Biochemist: The target is an AsnC family transcriptional regulator, with this sequence: MLDDTDRRILRQFQAAPDLPGAELAERAGVTASTLARRLAAMREKGVLRGTRGVIHWPALGYELEVSLRVTLDKTAPRAFDEFIDAARKVPEVIEIQTFLGSIDVRLAVIARDLAHYQQLYRGQILPLPHISDIEALMHVALVRSDETVPL

The starting minibinder is: MKRRRVSYEVRLKIRMSNPERPSDEDIDRMFEALAEAIEEAMRTGEPQTDRYKSGNFSMFLEASPKEVEEE

A model of the two together, with the target as the first chain:
Amino acid sequence: MLDDTDRRILRQFQAAPDLPGAELAERAGVTASTLARRLAAMREKGVLRGTRGVIHWPALGYELEVSLRVTLDKTAPRAFDEFIDAARKVPEVIEIQTFLGSIDVRLAVIARDLAHYQQLYRGQILPLPHISDIEALMHVALVRSDETVPL
Amino acid sequence: MKRRRVSYEVRLKIRMSNPERPSDEDIDRMFEALAEAIEEAMRTGEPQTDRYKSGNFSMFLEASPKEVEEE
């Protein structure tokens, strides 16, 4: 169970995870040794699971990002667990979201281009277990050189 | 000469019944239609729609262009 001190530490850590420990401790109103002990305990308990880099995928040649809304067949007793376990094995699936009280799962999928996405769709997405329906929303970042005057 | 970066929102809905899945040919046609709709939406600035049906597979495609400003 988290106490008030733990919550103060987490608020400061979440706001500025790159600050030196002494600065985080000062902002949280604790000693540096208390901060270190509390953070270590939260990591051990699984409360603080880590930190994450945020990547600008187009800079790595991924020009396509697709949001998939997957509706699962809820008559399968382990549909969510089996689908999510399988989806985690697909490298191009960079995010998986579930919604309370919903049979839908949202996947964030990246691809180099539409041809790559077609290969992923056929070979990696459609074989995922328990799919009842898929709806895709794509954001396509394209560069176009055009000499025509806009009208 | 003008150069533009255009970002598009494309809604693609595919209905599949378990245990059926679209054939490889249906998938190819779907992606050809999608590519064509994106290109036309980019060319015209107007939304594009298409429908495709083969056996139990159906697709409704809507390509809605939205220009994204670059900084």

Structural biologist: Every structure and outcome here is a model's prediction, plausible but untested by experiment.

Biochemist: What does Tyr8→Ser do in the binder?

Structural biologist: The prediction hardly changes, so the starting design remains the incumbent. Tyr8, in the binder's first strand, forms a backbone hydrogen bond with target Val140 and rests against target Leu142. Serine only grazes Val140, and the contacts don't explain why that loss is tolerated.

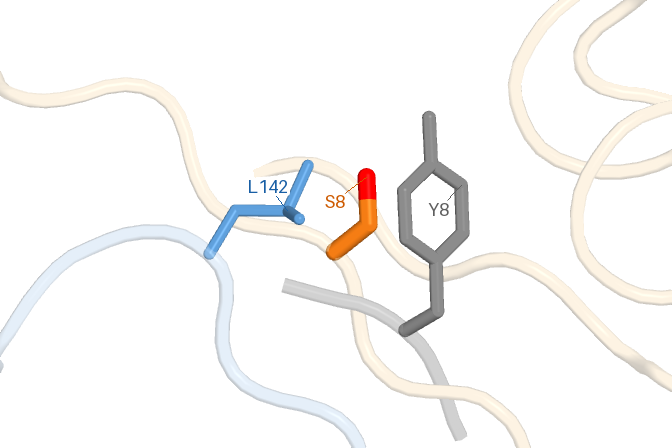
Tyr8→Ser near target Leu142, with the old side chain gray, the new one orange and target residues blue. These views use one predicted model apiece and draw its polar contacts as dashes; the text follows the consensus of the predictions, so the two can differ.

Biochemist: What about Arg11→Lys, Ile27→Phe and Ala35→Glu together?

Structural biologist: They are expected to hurt, and the incumbent stays. Binder positions 11 and 35 start with only glancing contacts, whereas Ile27, in the helix, lies against target Arg122 and Leu126. A phenyl ring might crowd that spot, but the mutant can't be placed reliably, so the cause is uncertain.

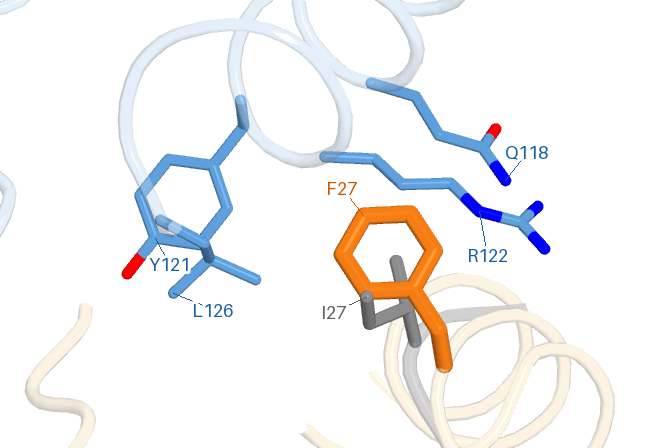
Ile27→Phe with target Gln118, Tyr121, Arg122 and Leu126.

Biochemist: And Met42→Tyr?

Structural biologist: It comes out level in the prediction and isn't kept. At this helix position, tyrosine preserves methionine's contact with target Leu142 but loses the packing and backbone hydrogen bond with target Arg144.

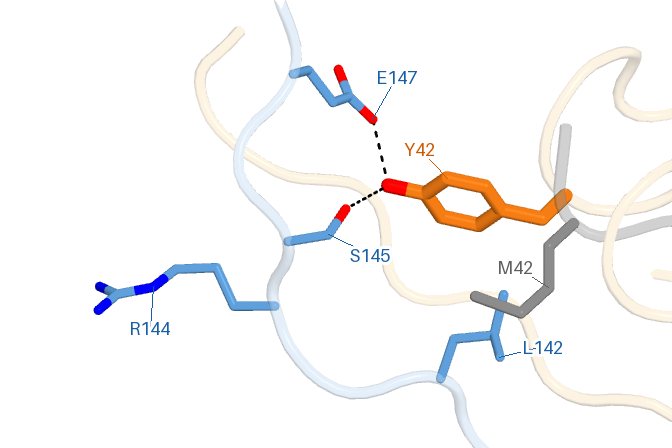
Met42→Tyr beside target Leu142 and Arg144.

Biochemist: What happens with Met16→Tyr, Arg21→Gln and Phe31→Trp?

Structural biologist: That mutant is predicted to bind worse and is dropped. The binder's strand residue Met16 nestles against target Leu126, Ile131 and Ile134, and its helix residue Phe31 against target Leu114, Tyr117, Gln118 and Tyr121. Its loop residue Arg21 makes little contact. Bulkier rings may not fit the two packed sites, though without a trustworthy pose that is a guess.

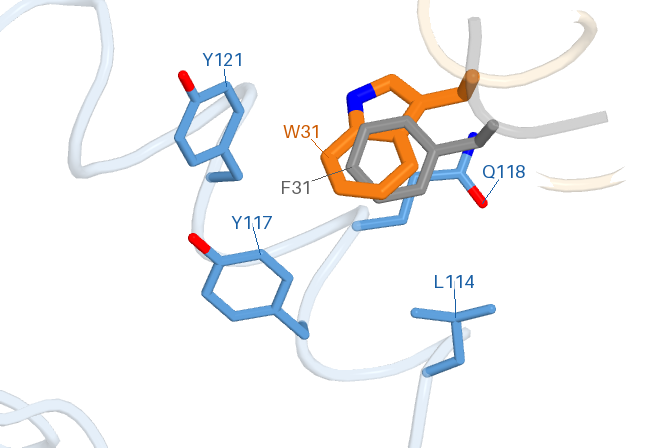
Phe31→Trp among target Leu114, Tyr117, Gln118 and Tyr121.

Biochemist: How does the mutant with Lys13→Arg, Met42→Phe and Arg43→Glu fare?

Structural biologist: It is predicted to bind about as well as the incumbent, which stays. Binder Arg13 adds a salt bridge from the strand to target Asp133. In the helix, Phe42 still lies against target Leu142 and Arg144 but lacks the backbone hydrogen bond, and Glu43 gives up a faint contact with Arg144. Gains and losses may cancel.

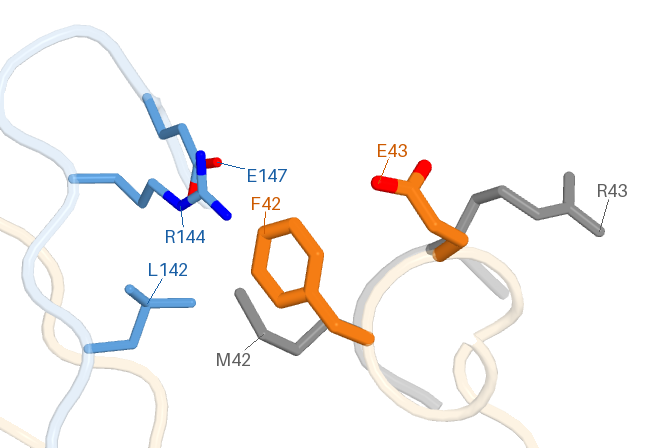
Met42→Phe and Arg43→Glu near target Leu142, Arg144 and Glu147.

Biochemist: What do Leu12→Met and Arg15→His do?

Structural biologist: The modelled interface improves, making this the incumbent. Both sit in the binder's first strand. Position 12 keeps its backbone hydrogen bond with target Ala136, while His15 adds a hydrogen bond to target Asp133, which arginine only leans on. That bond may account for the gain, but neither mutation is isolated.

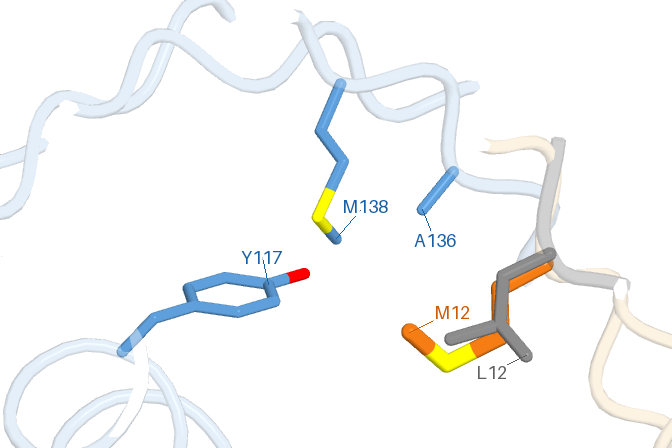
Leu12→Met with target Tyr117, Ala136 and Met138.

Biochemist: And Ile38→Leu?

Structural biologist: The modelled interaction is essentially unchanged, so isoleucine stays. From the helix it brushes target Val140 and Leu142, whereas leucine settles against Val140. Either aliphatic side chain seems to suit this nonpolar patch.

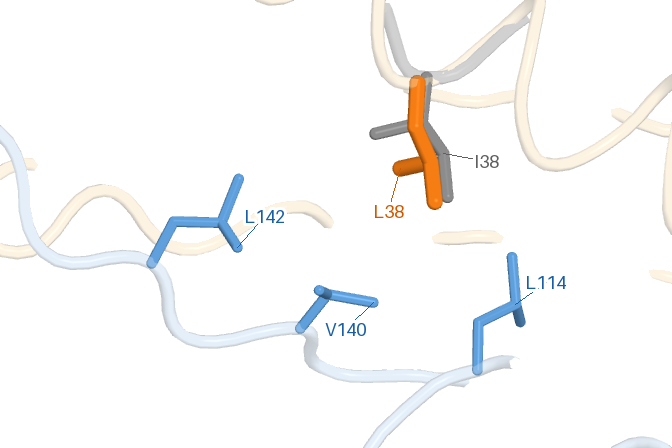
Ile38→Leu near target Leu114, Val140 and Leu142.

Biochemist: What about Tyr8→Phe, Ile14→Val and Met42→Ala?

Structural biologist: This mutant comes out ahead in the prediction, and all three carry forward. In the strand, Phe8 keeps tyrosine's contacts, and Val14 keeps the backbone bond with target Ile134 but loses the packing against target Tyr121. Ala42 largely withdraws from target Leu142 and Arg144. Meanwhile, binder Ile38 now rests on target Val140, and binder Glu39 forms a salt bridge with Arg144. Smaller side chains may let the helix seat differently.

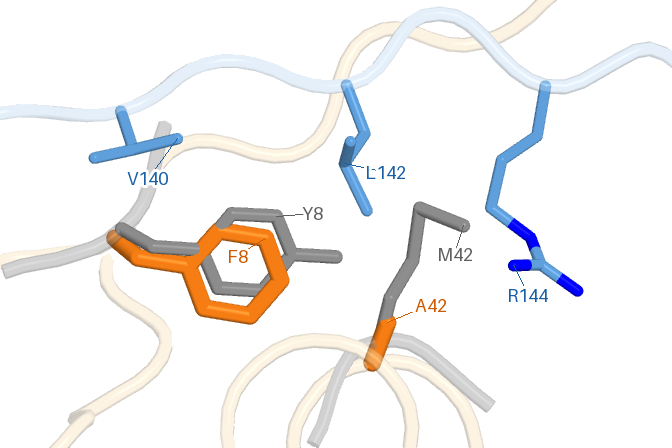
Tyr8→Phe and Met42→Ala beside target Val140, Leu142 and Arg144.

Biochemist: How do Met16→Ala and Arg21→Lys fare?

Structural biologist: The modelled interaction gets weaker, so neither is kept. Lys21 preserves the binder loop's hydrogen bond to the backbone of target Leu126. Ala16, however, loses methionine's packing against target Leu126, Ile131 and Ile134, along with its backbone bond to target Ser132. Alanine favors strands poorly, so this end of the pairing may fray.

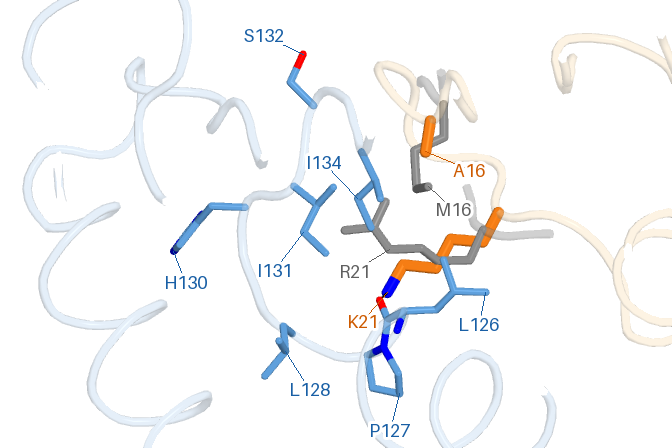
Met16→Ala and Arg21→Lys with target Leu126, Ile131, Ser132 and Ile134.

Biochemist: And Met1→Tyr, Glu9→Tyr and Arg21→Asp?

Structural biologist: They come out behind in the prediction and are discarded. The binder's first residue stays peripheral, and strand position 9 shifts from target Leu137 to His139. Asp21 loses the hydrogen bond to target Leu126, plausibly because its short acidic side chain can't donate one. Binder Glu39 also loses its salt bridge, so the blame can't be assigned.

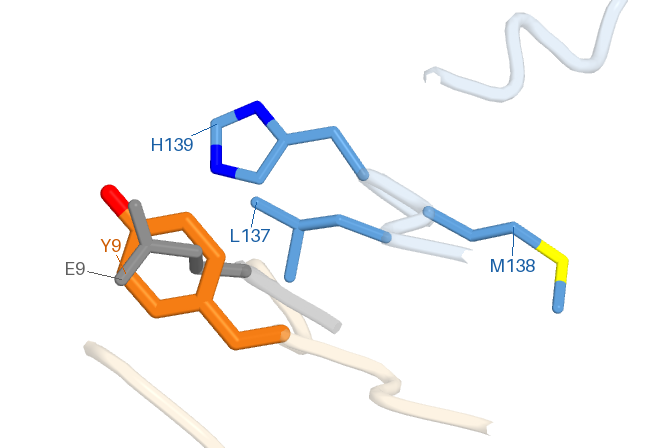
Glu9→Tyr near target Leu137, Met138 and His139.

Biochemist: What happens with Val14→Ala and Pro22→Phe?

Structural biologist: The modelled interface deteriorates, and the incumbent stands. Binder position 14 still pairs with target Ile134, and loop position 22 still touches target Leu126, so the local contacts explain little. Elsewhere, binder Glu39 loses its salt bridge. Valine's preference for strands or proline's rigidity may matter.

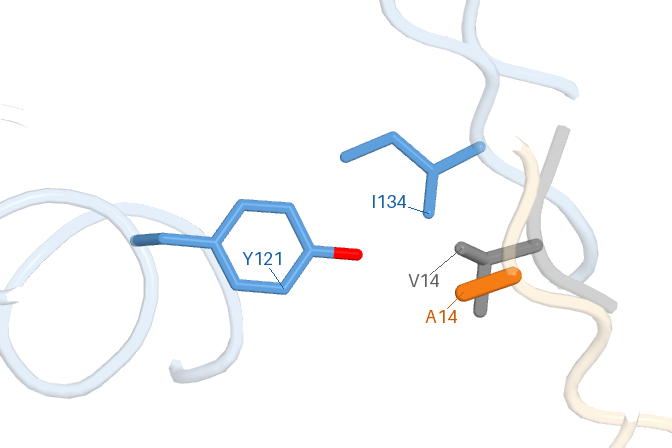
Val14→Ala with target Tyr121 and Ile134.

Biochemist: What does Val6→Glu do?

Structural biologist: It is expected to help and joins the incumbent. This strand position keeps its backbone bond with target Leu142. Binder Lys2 gains a backbone bond with target Asp146, while binder Glu39 loses its salt bridge with target Arg144. A negative charge near Arg144 could be favorable, but Glu6 shows no salt bridge of its own, so that remains an inference.

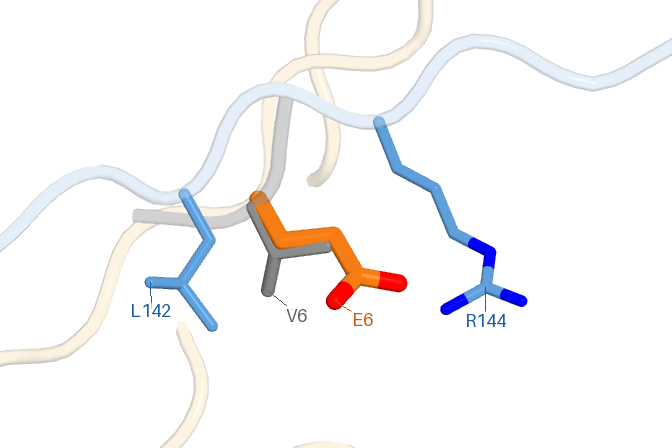
Val6→Glu beside target Leu142 and Arg144.

Biochemist: And Phe31→Tyr?

Structural biologist: It is predicted to bind worse, so phenylalanine stays. Tyrosine retains the helix's contacts with target Tyr117, Gln118 and Tyr121 and even adds Leu114, so lost packing isn't the explanation. The added hydroxyl may be too bulky, or costly to bury without a hydrogen-bond partner.

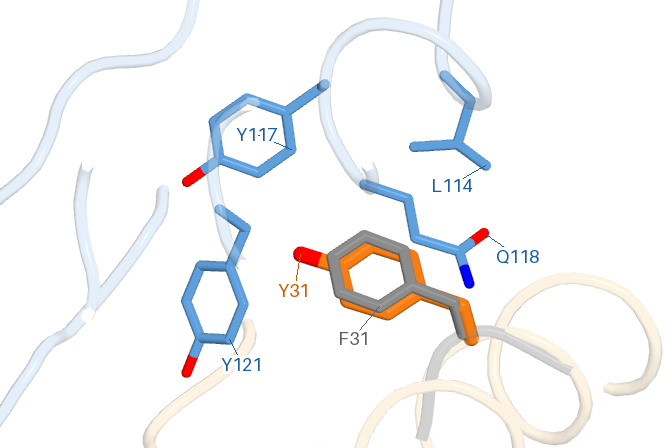
Phe31→Tyr among target Leu114, Tyr117, Gln118 and Tyr121.

Biochemist: How about Asn18→Glu, Arg21→Lys and Asp24→Pro?

Structural biologist: The prediction is about even, and none is adopted. In the binder's loop, Glu18 replaces a hydrogen bond to target Asp73 with a close approach of like charges, while Lys21 bonds to the backbone of target Leu128 as well as Leu126. In the helix, Pro24 gives up a salt bridge with target Arg122. The contacts don't fully explain why this costs so little.

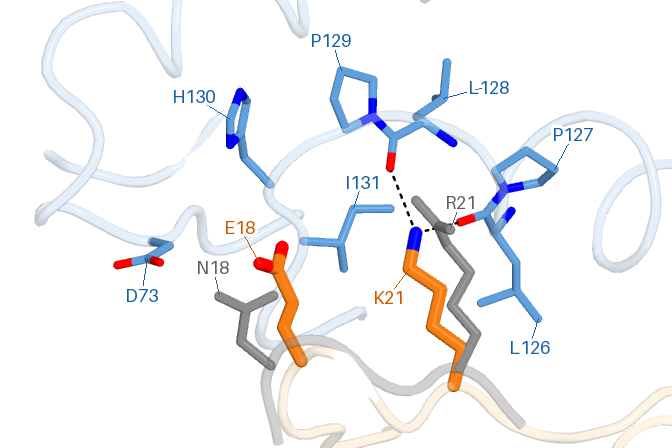
Arg21→Lys and Asn18→Glu with target Asp73, Leu126 and Leu128.

Biochemist: What about Met16→Val, Ala35→Arg, Ala63→Val and Glu70→Ile?

Structural biologist: The modelled interaction gets stronger, and this mutant becomes the incumbent. Arg35 reaches from the binder's helix to hydrogen-bond with target Gln118, where alanine makes no lasting contact. Val16 sheds methionine's packing but, unlike alanine there, keeps the backbone bond with target Ser132, perhaps because branched valine favors a strand. Positions 63 and 70, in the binder's third strand, stay off the interface. No single mutation can take the credit.

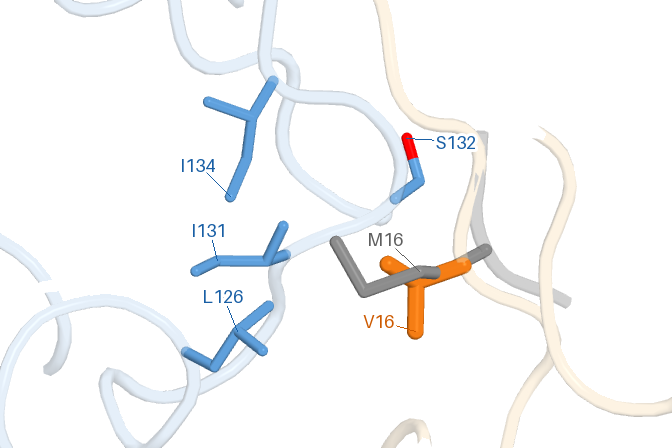
Met16→Val near target Leu126, Ile131, Ser132 and Ile134.

Biochemist: How do Phe8→Ile, Val14→Met and Asp28→Ser fare?

Structural biologist: Together they are expected to hurt and are left out. In the binder's strand, Ile8 keeps the existing contacts, and Met14 adds packing against target Tyr121, Leu126 and Ile134. In the helix, Ser28 loses aspartate's hydrogen bond to target Gln118 and its salt bridge with target Arg122. Those polar losses may outweigh the packing, or methionine may disturb the strand, which loses contacts elsewhere.

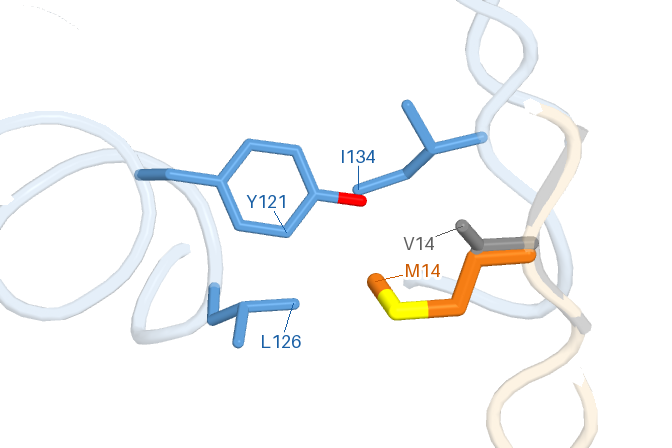
Val14→Met with target Tyr121, Leu126 and Ile134.

Biochemist: And Arg11→Val?

Structural biologist: It makes no clear difference to the prediction, so arginine stays. Arg11 lies across target Leu137, while valine only skims target Glu135, Ala136 and Leu137. This strand side chain appears to contribute little.

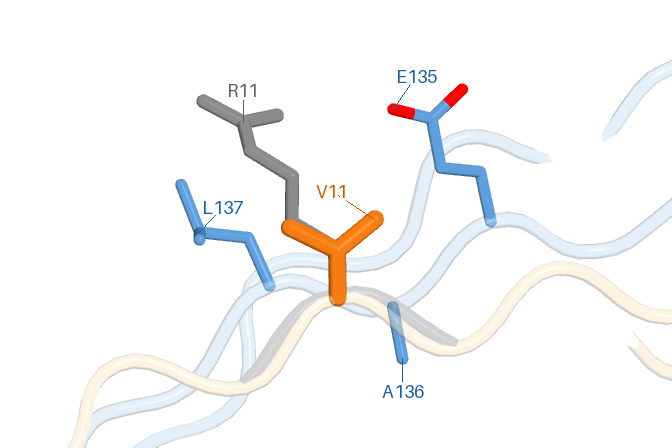
Arg11→Val beside target Glu135, Ala136 and Leu137.

Biochemist: Which design is best overall?

Structural biologist: The last incumbent, which is predicted to bind far better than the start. It carries Val6→Glu, Tyr8→Phe, Leu12→Met, Ile14→Val, Arg15→His, Met16→Val, Ala35→Arg, Met42→Ala, Ala63→Val and Glu70→Ile.

Its sequence is: MKRRRESFEVRMKVHVSNPERPSDEDIDRMFEALREAIEEAARTGEPQTDRYKSGNFSMFLEVSPKEVEIE

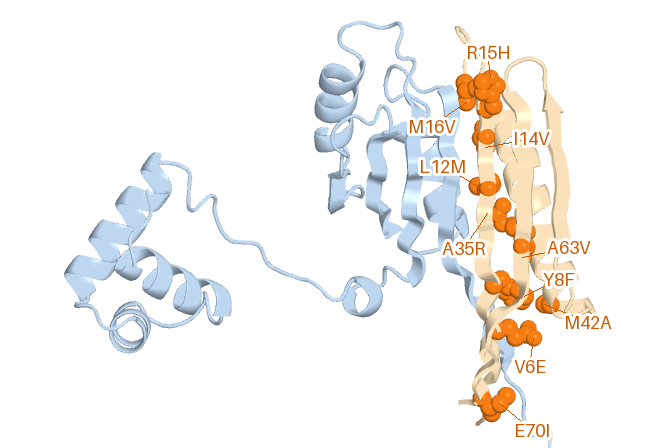
The final complex, with the target pale blue, the binder pale orange and side chains that differ from the start as orange spheres.

Biochemist: So what does this target want from a binder?

Structural biologist: The predictions favor a long strand whose even positions, from 2 to 16, pair through the backbone with the target stretch from Asp146 back to Ser132. The favored strand has glutamate at 6, phenylalanine at 8 against target Leu142, valines at 14 and 16, and histidine at 15 bonding to target Asp133. Of the retained mutations, only Val6→Glu is seen to help in isolation.

They also favor a helix alongside, with nonpolar residues at 27, 30, 31, 34 and 38 covering target Leu114, Tyr121, Leu126, Val140 and Leu142. Phenylalanine suits position 31, aspartate at 28 and arginine at 35 engage target Arg122 and Gln118 between them, and alanine suffices at 42.

The clearest thing to avoid is tyrosine at binder position 31. With less certainty, because they come with other mutations, the predictions also disfavor tryptophan there, aromatic rings at 16 or 27, alanine at 14 or 16, acidic residues at 21 or 35, and removing the aspartate at 28.